# Mutating a nanobody against flagellar protein FlgN

The target was flagellar protein FlgN from Oscillospiraceae.

Target sequence: MLTPEHFSRAMATEKAMYRALTDLEELTGELAQAANRNDRVSLRMYLSLRQEPLEQLAQHKAALDRQCASLPEPDGRMLRELLNQPSPPACPGSEELVRQVARTRALWERVVRADRQISLKLTGSSSFYNKEKPAL

Starting nanobody, numbered sequentially along the chain: QVQLAETGGGLVQPGGARTLSCAASESILLGPIMGWYRQAPGKPRELVAEITSGGRTNYGDSLKGRFTISRDNAANTVNLQMNNLAPEDTALYYCNARINLPYTEGDYWGQGTQVTVSS

In silico complex, binder last:
């Protein structure tokens, strides 16, 4: 059975992920501006600076995975659903955690979209997602 | 969907050097661990080298500092410099990318490139 302590621990980690994502979003915005002006020195700098929040995200994701794995199967499965499902099941006491997860997911999706746009600029048309397979 | 393409394999003389390269089909700038594994006939697949998006590296125990992994996040590539090659380095070398980030998980493998060390 999931307890308030389980939710509080997951919430602390989720908030830390949100903070790291905020840092990553800011740096990704700077990276995008550097790409737009073809500033190679700034591009390398912002790619390097993004590495710390990326490592923090990986560490926090691993901590949430460990928490889920440390629980009996029904509780671990429920916590995974609360953390990962866009429309999670109802679970009494989880409402604040679910709201934070939704905020984190939305921010992550913004960062992924921005990153993909930057990648397209840096690699040119060679990574064009909508191209048909070439006729041979 | 990430596709990995290895290049740089082939025949090399003992004591020689070779650089393997792996290109990803789309951007994975956001946090994958990329690396090289190898499999010799009759042996299990083993780690050669891996590198985080931040540049932290990990090498297989048997390599004794002869191999160097590097990555170019802007070009979306990872390279393996192999020096002082010996017949025991003969194997199929695989590129790997692993992603374990919020809402994004993946474990991707290339088809492999053969390195053959013979006198």
């Amino acid at each position: 059975m999931l307890t308030p302590e389980h939710f509080s621990r997951a919430m602390a980690t989720e908030k830390a992920m949100y903070r790291a994502l905020t840092d990553l979003e800011e740096l990704t915005g700077e990276l995008a501006q550097a790409a737009n002006r073809n500033d190679r020195v700034s591009l390398r700098m912002y790619l390097s600076l993004r590495q710390e929040p990326l490592e923090q995200l990986a560490q926090h994701k691993a901590a949430l995975d460990r928490q889920c794995a440390s629980l009996p199967e029904p509780d671990g499965r429920m916590l995974r659903e609360l953390l990962n499902q866009p429309s999670p099941p109802a679970c009494p006491g989880s409402e604040e955690l679910v709201r934070q997860v939704a905020r984190t997911r939305a921010l992550w999706e913004r960062v992924v979209r921005a990153d993909r746009q930057i990648s397209l600029k840096l690699t040119g048309s060679s990574s064009f997602y909508n191209k048909e397979k070439p006729a041979l | 969907q990430v596709q990995l393409a290895e290049t740089g394999g082939g025949l090399v003389q003992p004591g020689g050097a070779r650089t393997l390269s792996c290109a990803a089909s789309e951007s994975i700038l956001l946090g994958p661990i990329m690396g090289w594994y190898r499999q010799a006939p009759g042996k299990p697949r083993e780690l050669v080298a891996e590198i985080t998006s931040g540049g932290r590296t990990n090498y297989g125990d048997s390599l004794k500092g002869r191999f160097t992994i590097s990555r170019d996040n802007a070009a979306n590539t990872v390279n393996l410099q192999m020096n002082n090659l010996a017949p025991e380095d003969t194997a199929l070398y695989y590129c790997n990318a692993r992603i374990n980030l919020p809402y994004t998980e993946g474990d991707y493998w290339g088809q492999g490139t053969q390195v053959t060390v013979s006198s």

Nothing was measured in a lab, so every structure and outcome here is a computed prediction.

## G31L

For G31L, the model expected binding to hold at the level of the starting design, which remained the incumbent (the best design so far). The binder's Gly31, in the CDR1 loop, had only grazed target Leu54. Leucine offered a hydrophobic side chain but found no consistent partner.

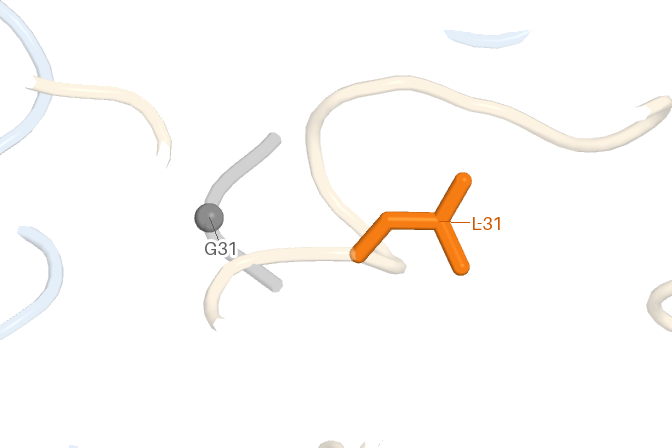
G31L with the old binder laid onto the new pose, the old side chain gray and the new one orange; target residues, blue in close-ups, are too distant to appear. The close-ups each come from a single predicted structure, whose polar contacts are dashed; the discussion ignores those that don't recur across predictions.

## S53D

With S53D, the binder likely ranked alongside the incumbent. Its Ser53, in CDR2, had hydrogen-bonded to target Gln51, whereas aspartate only brushed Arg50, Gln51 and Leu54. The backbone of binder Gly54 also lost its bond to Gln51, suggesting that neither bond was essential.

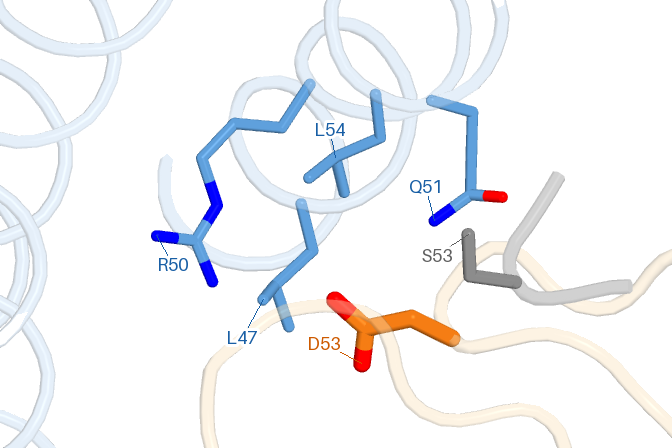
S53D with target Leu47, Arg50, Gln51 and Leu54.

## R56K

Carrying R56K, the binder was predicted to bind like the incumbent. Arg56 in its CDR2 had formed a salt bridge with target Glu55. Lysine kept the positive charge but made no lasting contact, so the bridge probably contributed little.

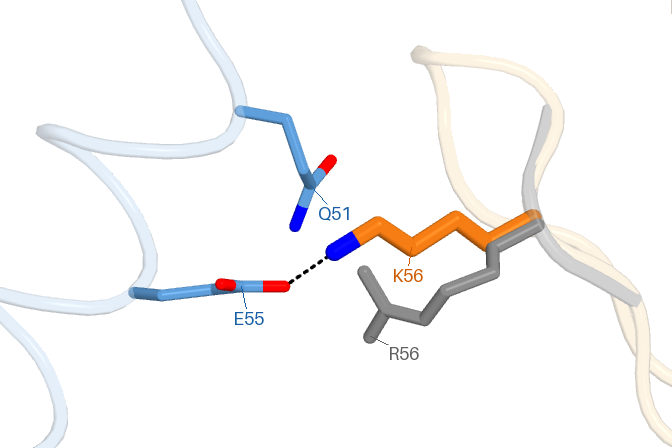
R56K with target Gln51 and Glu55, the old binder laid onto the new pose.

## L29F, T52Y and Y103L

With L29F, T52Y and Y103L, the predicted affinity fell, and the incumbent stayed. Binder Leu29 had rested against target Asp115 and Ser119, while binder Thr52 had skimmed Glu55. In CDR3, Tyr103 had hydrogen-bonded to target Glu14 and lain against Thr104, Arg105 and Trp108.

The mutant could not be placed reliably on the target. Added bulk at 29 or 52 and the missing ring at 103 were all plausible causes, which this design could not separate.

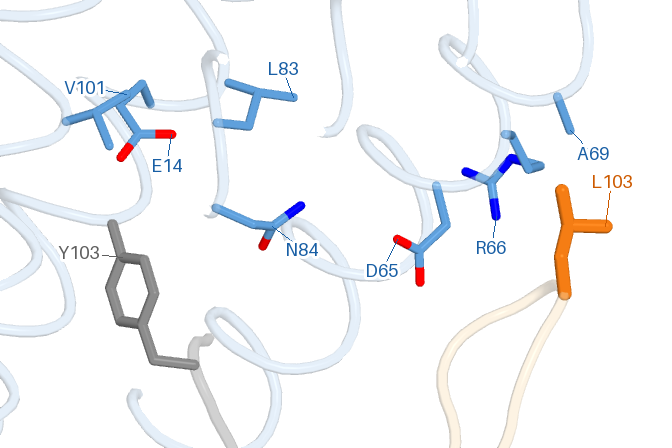
Y103L laid onto the earlier design's pose, with target residues including Glu14, Leu83 and Val101.

## E105D

Following E105D, the binder was expected to hold the target as tightly as the incumbent did. Its Glu105, in CDR3, had formed a salt bridge with target Lys61 while sitting near the like charge of Asp65. The shorter aspartate kept the bridge and avoided that close approach, though binder Leu101 lost contact with target Ala58. Any relief from repulsion brought no net gain.

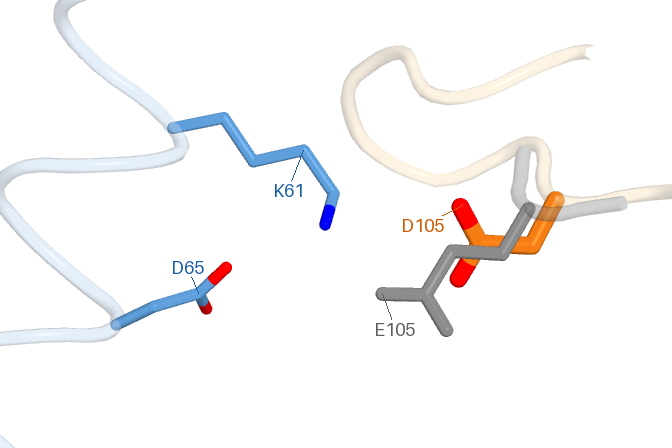
E105D with target Lys61 and Asp65.

## L29D, S53V and N100L

Where L29D, S53V and N100L were made, the computed affinity slipped, and the model found no convincing binding arrangement. The mutations put a negative charge where binder Leu29 had touched target Asp115. They also removed the polar groups through which binder Ser53 and Asn100 had bonded to target Gln51 and Lys61. Repulsion or lost hydrogen bonds could have been responsible, but no single mutation could be blamed.

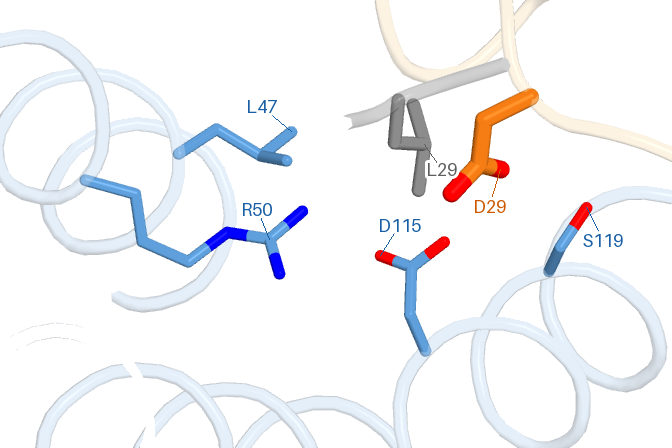
L29D laid onto the earlier design's pose, with target Leu47, Arg50, Asp115 and Ser119.

## T52P

For T52P, the model expected no real change in binding. Proline, which restricts the backbone, gave up the faint contact between binder Thr52 and target Glu55. Binder Arg56 also lost its salt bridge to Glu55, a further sign that this pairing was dispensable.

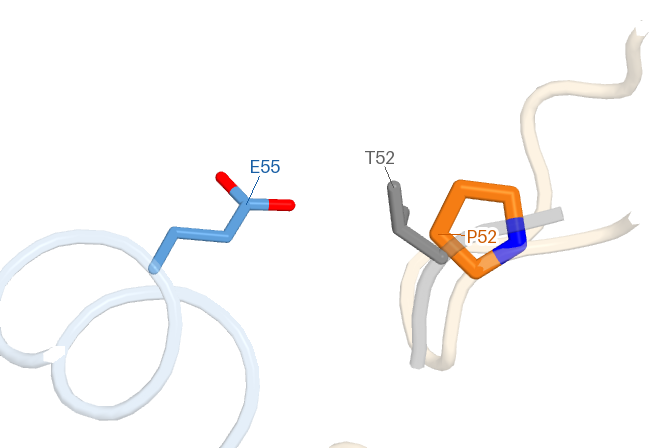
T52P with target Glu55.

## S27G, G31R and S53T

With S27G, G31R and S53T, the binder likely ranked level with the incumbent. In CDR1, glycine gave up the hydrogen bond from Ser27 to target Asp115, and Arg31 found no stable partner. Binder Thr53 leaned against target Gln51 and bonded to it through the backbone, while binder Glu26 gained a salt bridge with target Arg116. The gains and losses may have cancelled, or each may have been small.

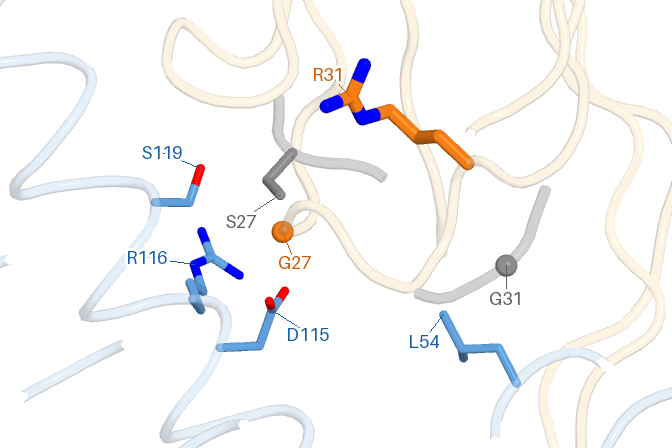
S27G and G31R with target Leu54, Asp115, Arg116 and Ser119.

## Y103D

Carrying Y103D, the binder was predicted to bind worse than the incumbent, and its position on the target became uncertain. Binder Tyr103 had covered target Thr104, Arg105 and Trp108 and bonded to Glu14. Aspartate has no ring to cover that surface and would bring a negative charge toward Glu14. Because this mutation came alone, it marked position 103 as sensitive.

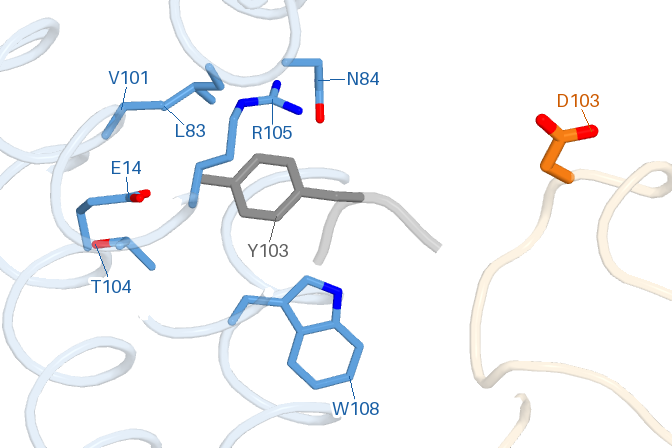
Y103D laid onto the earlier design's pose, with target residues including Glu14, Thr104, Arg105 and Trp108.

## L30I

With L30I, the modelled affinity stayed where it was. Binder Leu30 had nestled among target Leu24, Trp108, Val111, Val112 and Asp115. Isoleucine, which branches closer to the backbone, kept none of these contacts, and the binder shifted.

Its Leu29 now met target Leu54 and its Glu26 paired with Arg116, while CDR2 lost bonds to Gln51 and Glu55. CDR1 apparently had more than one comparable way to sit.

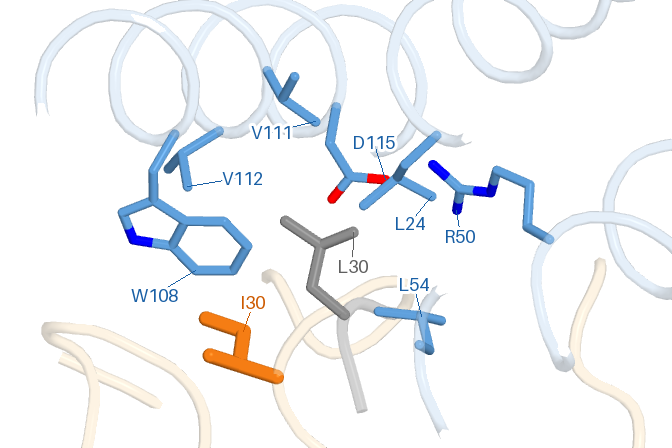
L30I with target residues including Leu24, Trp108, Val111, Val112 and Asp115.

## S27D

Following S27D, the binder was expected to grip the target about as tightly as the incumbent. Its Ser27 had hydrogen-bonded to target Asp115. The new aspartate sat near that like charge but touched and hydrogen-bonded to target Ser119, which may have offset the repulsion.

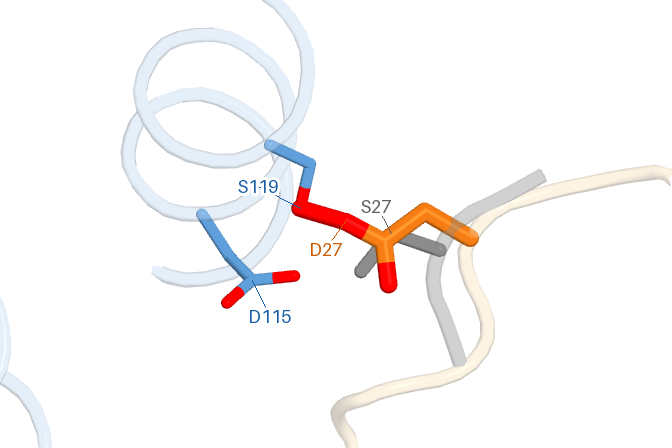
S27D with target Asp115 and Ser119.

## G31L, R56K and E105S

Where G31L, R56K and E105S were made, the predicted affinity climbed, and this design became the incumbent. Binder Leu31 and Lys56 made no persistent contacts. Binder Ser105 only grazed target Lys61, shedding both that salt bridge and the charge near Asp65. The binder's Leu101 also lost target Ala58, and its Thr104 lost a hydrogen bond to Trp108.

These losses did not explain the improvement. G31L and R56K had each been neutral alone, which hinted at E105S, but it was never tried separately and may have needed the others.

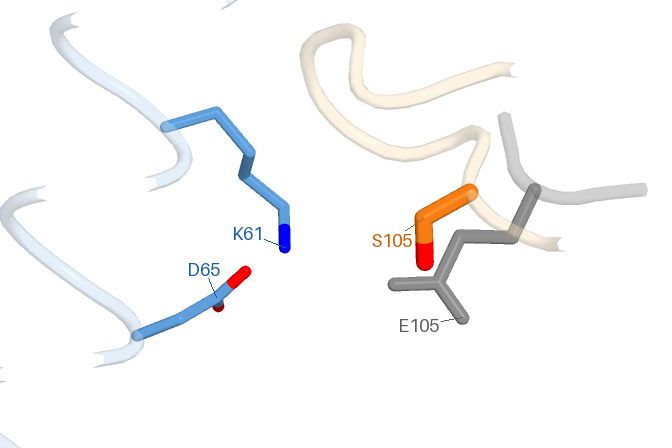
E105S with target Lys61 and Asp65.

## P32Y

For P32Y, the model expected binding to rise sharply, and this design took over as the incumbent. Pro32 in the binder's CDR1 had lightly touched target Gln51, and tyrosine made no regular contact at all.

Instead, the binder settled differently. Its Ser27 switched hydrogen-bond partners from target Asp115 to Ser119, and its Ile28 backbone also bonded to Ser119. Binder Leu29 left target Leu47 and Arg50 and gained Val112. Replacing the rigid proline may have freed the loop to fit this helix better, though the tyrosine itself could also have shaped the loop.

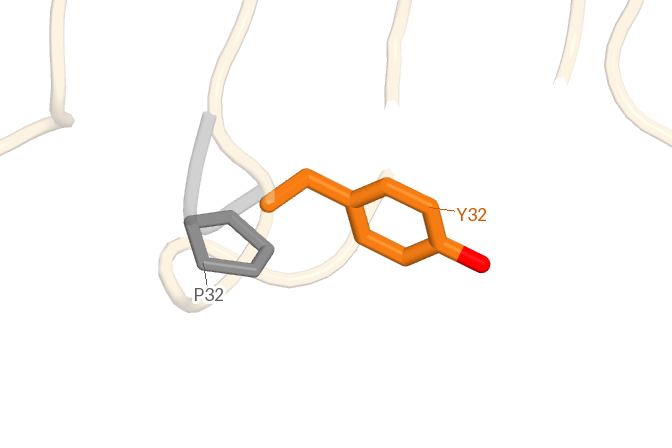
P32Y with the old binder laid onto the new pose and no target residue near enough to draw.

## T104M

With T104M, the binder likely ranked beside the new incumbent, which was kept. In that incumbent, binder Thr104 both touched and hydrogen-bonded to target Trp108. Methionine gave up the bond but stayed against the ring and reached Val112, plausibly an even trade of polar for hydrophobic contact.

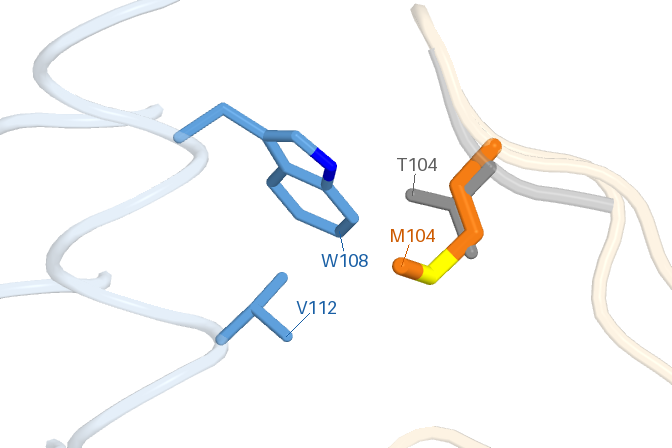
T104M with target Trp108 and Val112.

## Y103F

Carrying Y103F, the binder was predicted to bind much as the incumbent did. Removing the hydroxyl from its Tyr103 ended the hydrogen bond to target Glu14, but the ring still lay against Thr104, Arg105 and Trp108 and also met Val101. Set beside the earlier designs with aspartate or leucine here, this suggested that the ring mattered more than the hydroxyl.

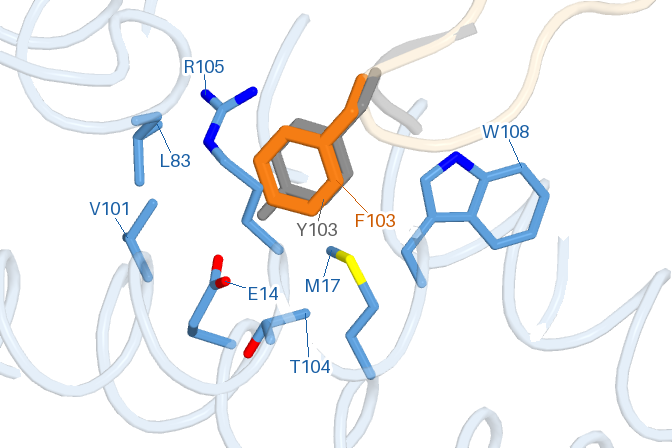
Y103F with target residues including Glu14, Val101, Thr104, Arg105 and Trp108.

## L29P, G54R and Y103F

With L29P, G54R and Y103F, the predicted affinity fell steeply. Binder Leu29 had spanned target Val112, Asp115 and Arg116, whereas proline kept only Arg116. Binder Arg54 pressed against target Leu47 and Ser48, which glycine had merely skirted, and Phe103 sat as it had alone. Binder Leu31 gained target Arg50, but hydrogen bonds to Ser119, Gln51 and Trp108 disappeared.

Since Y103F alone had been tolerated, the likelier causes were a proline distorting CDR1, a bulky arginine crowding CDR2, or both.

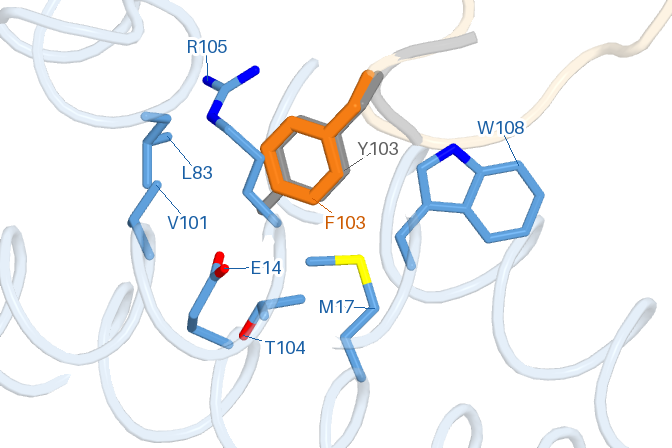
Y103F in the triple mutant, with target residues including Glu14, Val101, Arg105 and Trp108.

## I28T, I33P and T104F

Following I28T, I33P and T104F, the binder was expected to hold the target less tightly. Its Thr28 lost the backbone bond that Ile28 had made to target Ser119, and position 33 had no stable contact before or after. Binder Phe104, like methionine earlier, traded the Trp108 hydrogen bond for contact with Val112.

CDR3 gained contacts with target Leu57 and the Leu83 backbone, but binder Leu29 let go of target Val112 and Asp115, and Leu31 left Trp108. A loosened CDR1 was a reasonable explanation, although none of these mutations was tested alone.

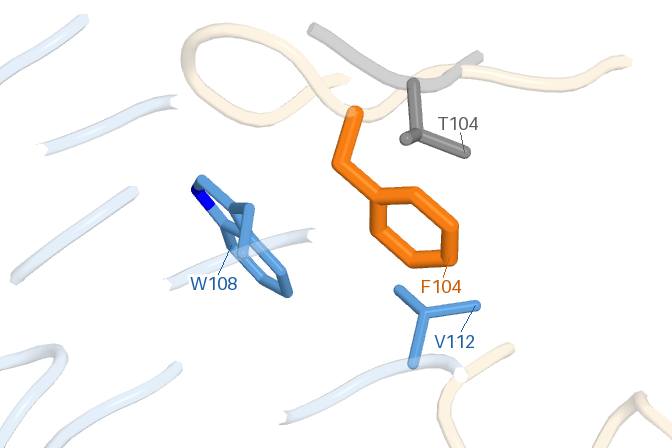
T104F with target Trp108 and Val112.

## P102Q

Where P102Q was made, the computed affinity was preserved, and the incumbent stayed. Pro102 in CDR3 had touched target Met17, Leu57 and Lys61, with a backbone bond to Trp108. Glutamine kept only Met17 and hydrogen-bonded to target Asn84. Neighbors may have compensated, as binder Ile99 met target Trp108 and Leu101 met Leu57, while the backbone of framework Ala74 bonded to target Thr123.

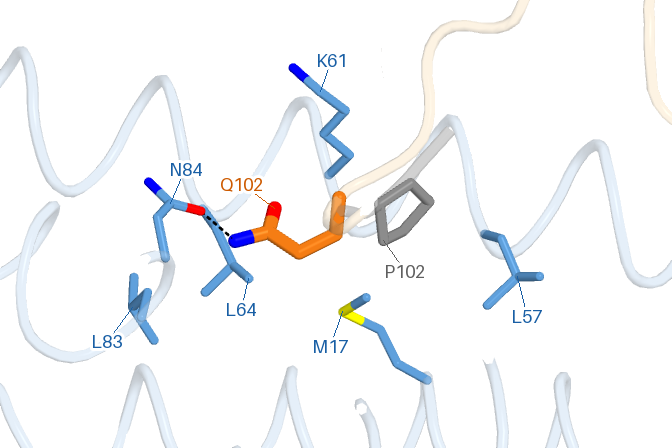
P102Q with target residues including Met17, Leu57, Lys61 and Asn84.

## What FlgN wants from a binder

The best design carried G31L, P32Y, R56K and E105S. Its interface was modelled with confidence, and it was predicted to bind far better than the start.

Final sequence: QVQLAETGGGLVQPGGARTLSCAASESILLLYIMGWYRQAPGKPRELVAEITSGGKTNYGDSLKGRFTISRDNAANTVNLQMNNLAPEDTALYYCNARINLPYTSGDYWGQGTQVTVSS

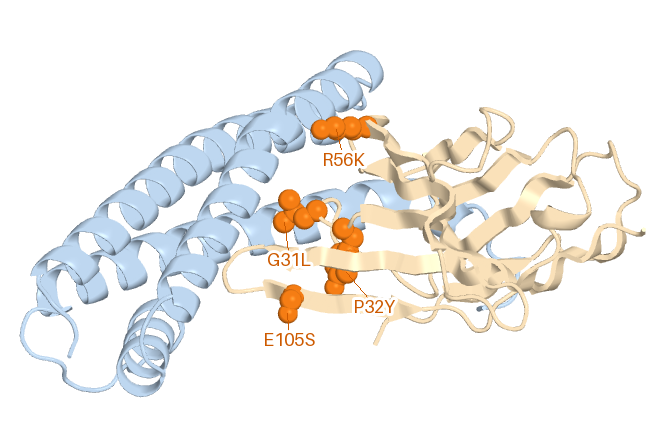
The final complex, with the target pale blue, the binder pale orange and side chains that differ from the start as orange spheres.

The predictions favored an aromatic ring, tyrosine or phenylalanine, at binder position 103, against target Thr104, Arg105 and Trp108. Binder Leu101, Pro102 and Thr104 also gathered around Trp108, with glutamine tolerated at 102 and methionine at 104.

In CDR1, they favored tyrosine over proline at 32 and a hydrophobic run of leucines before it. In the final complex, binder Leu29 met target Val112, Leu30 met Leu47, Ile118 and Leu122, and Leu31 met Leu54 and Trp108. Hydrogen bonds from this loop, mostly through its backbone, reached target Asp115 and Ser119.

Polar contacts elsewhere appeared secondary. Binder Thr52 bonded to target Gln51 and Lys56 paired with Glu55 in the final complex, but earlier designs had lost CDR2 bonds to both without a predicted cost. Position 105 needed no charge.

The clearest thing to avoid was aspartate at binder position 103. Replacing Leu29, enlarging Gly54 and putting proline at 29 or 33 also called for caution, although these appeared only in combinations predicted to weaken binding.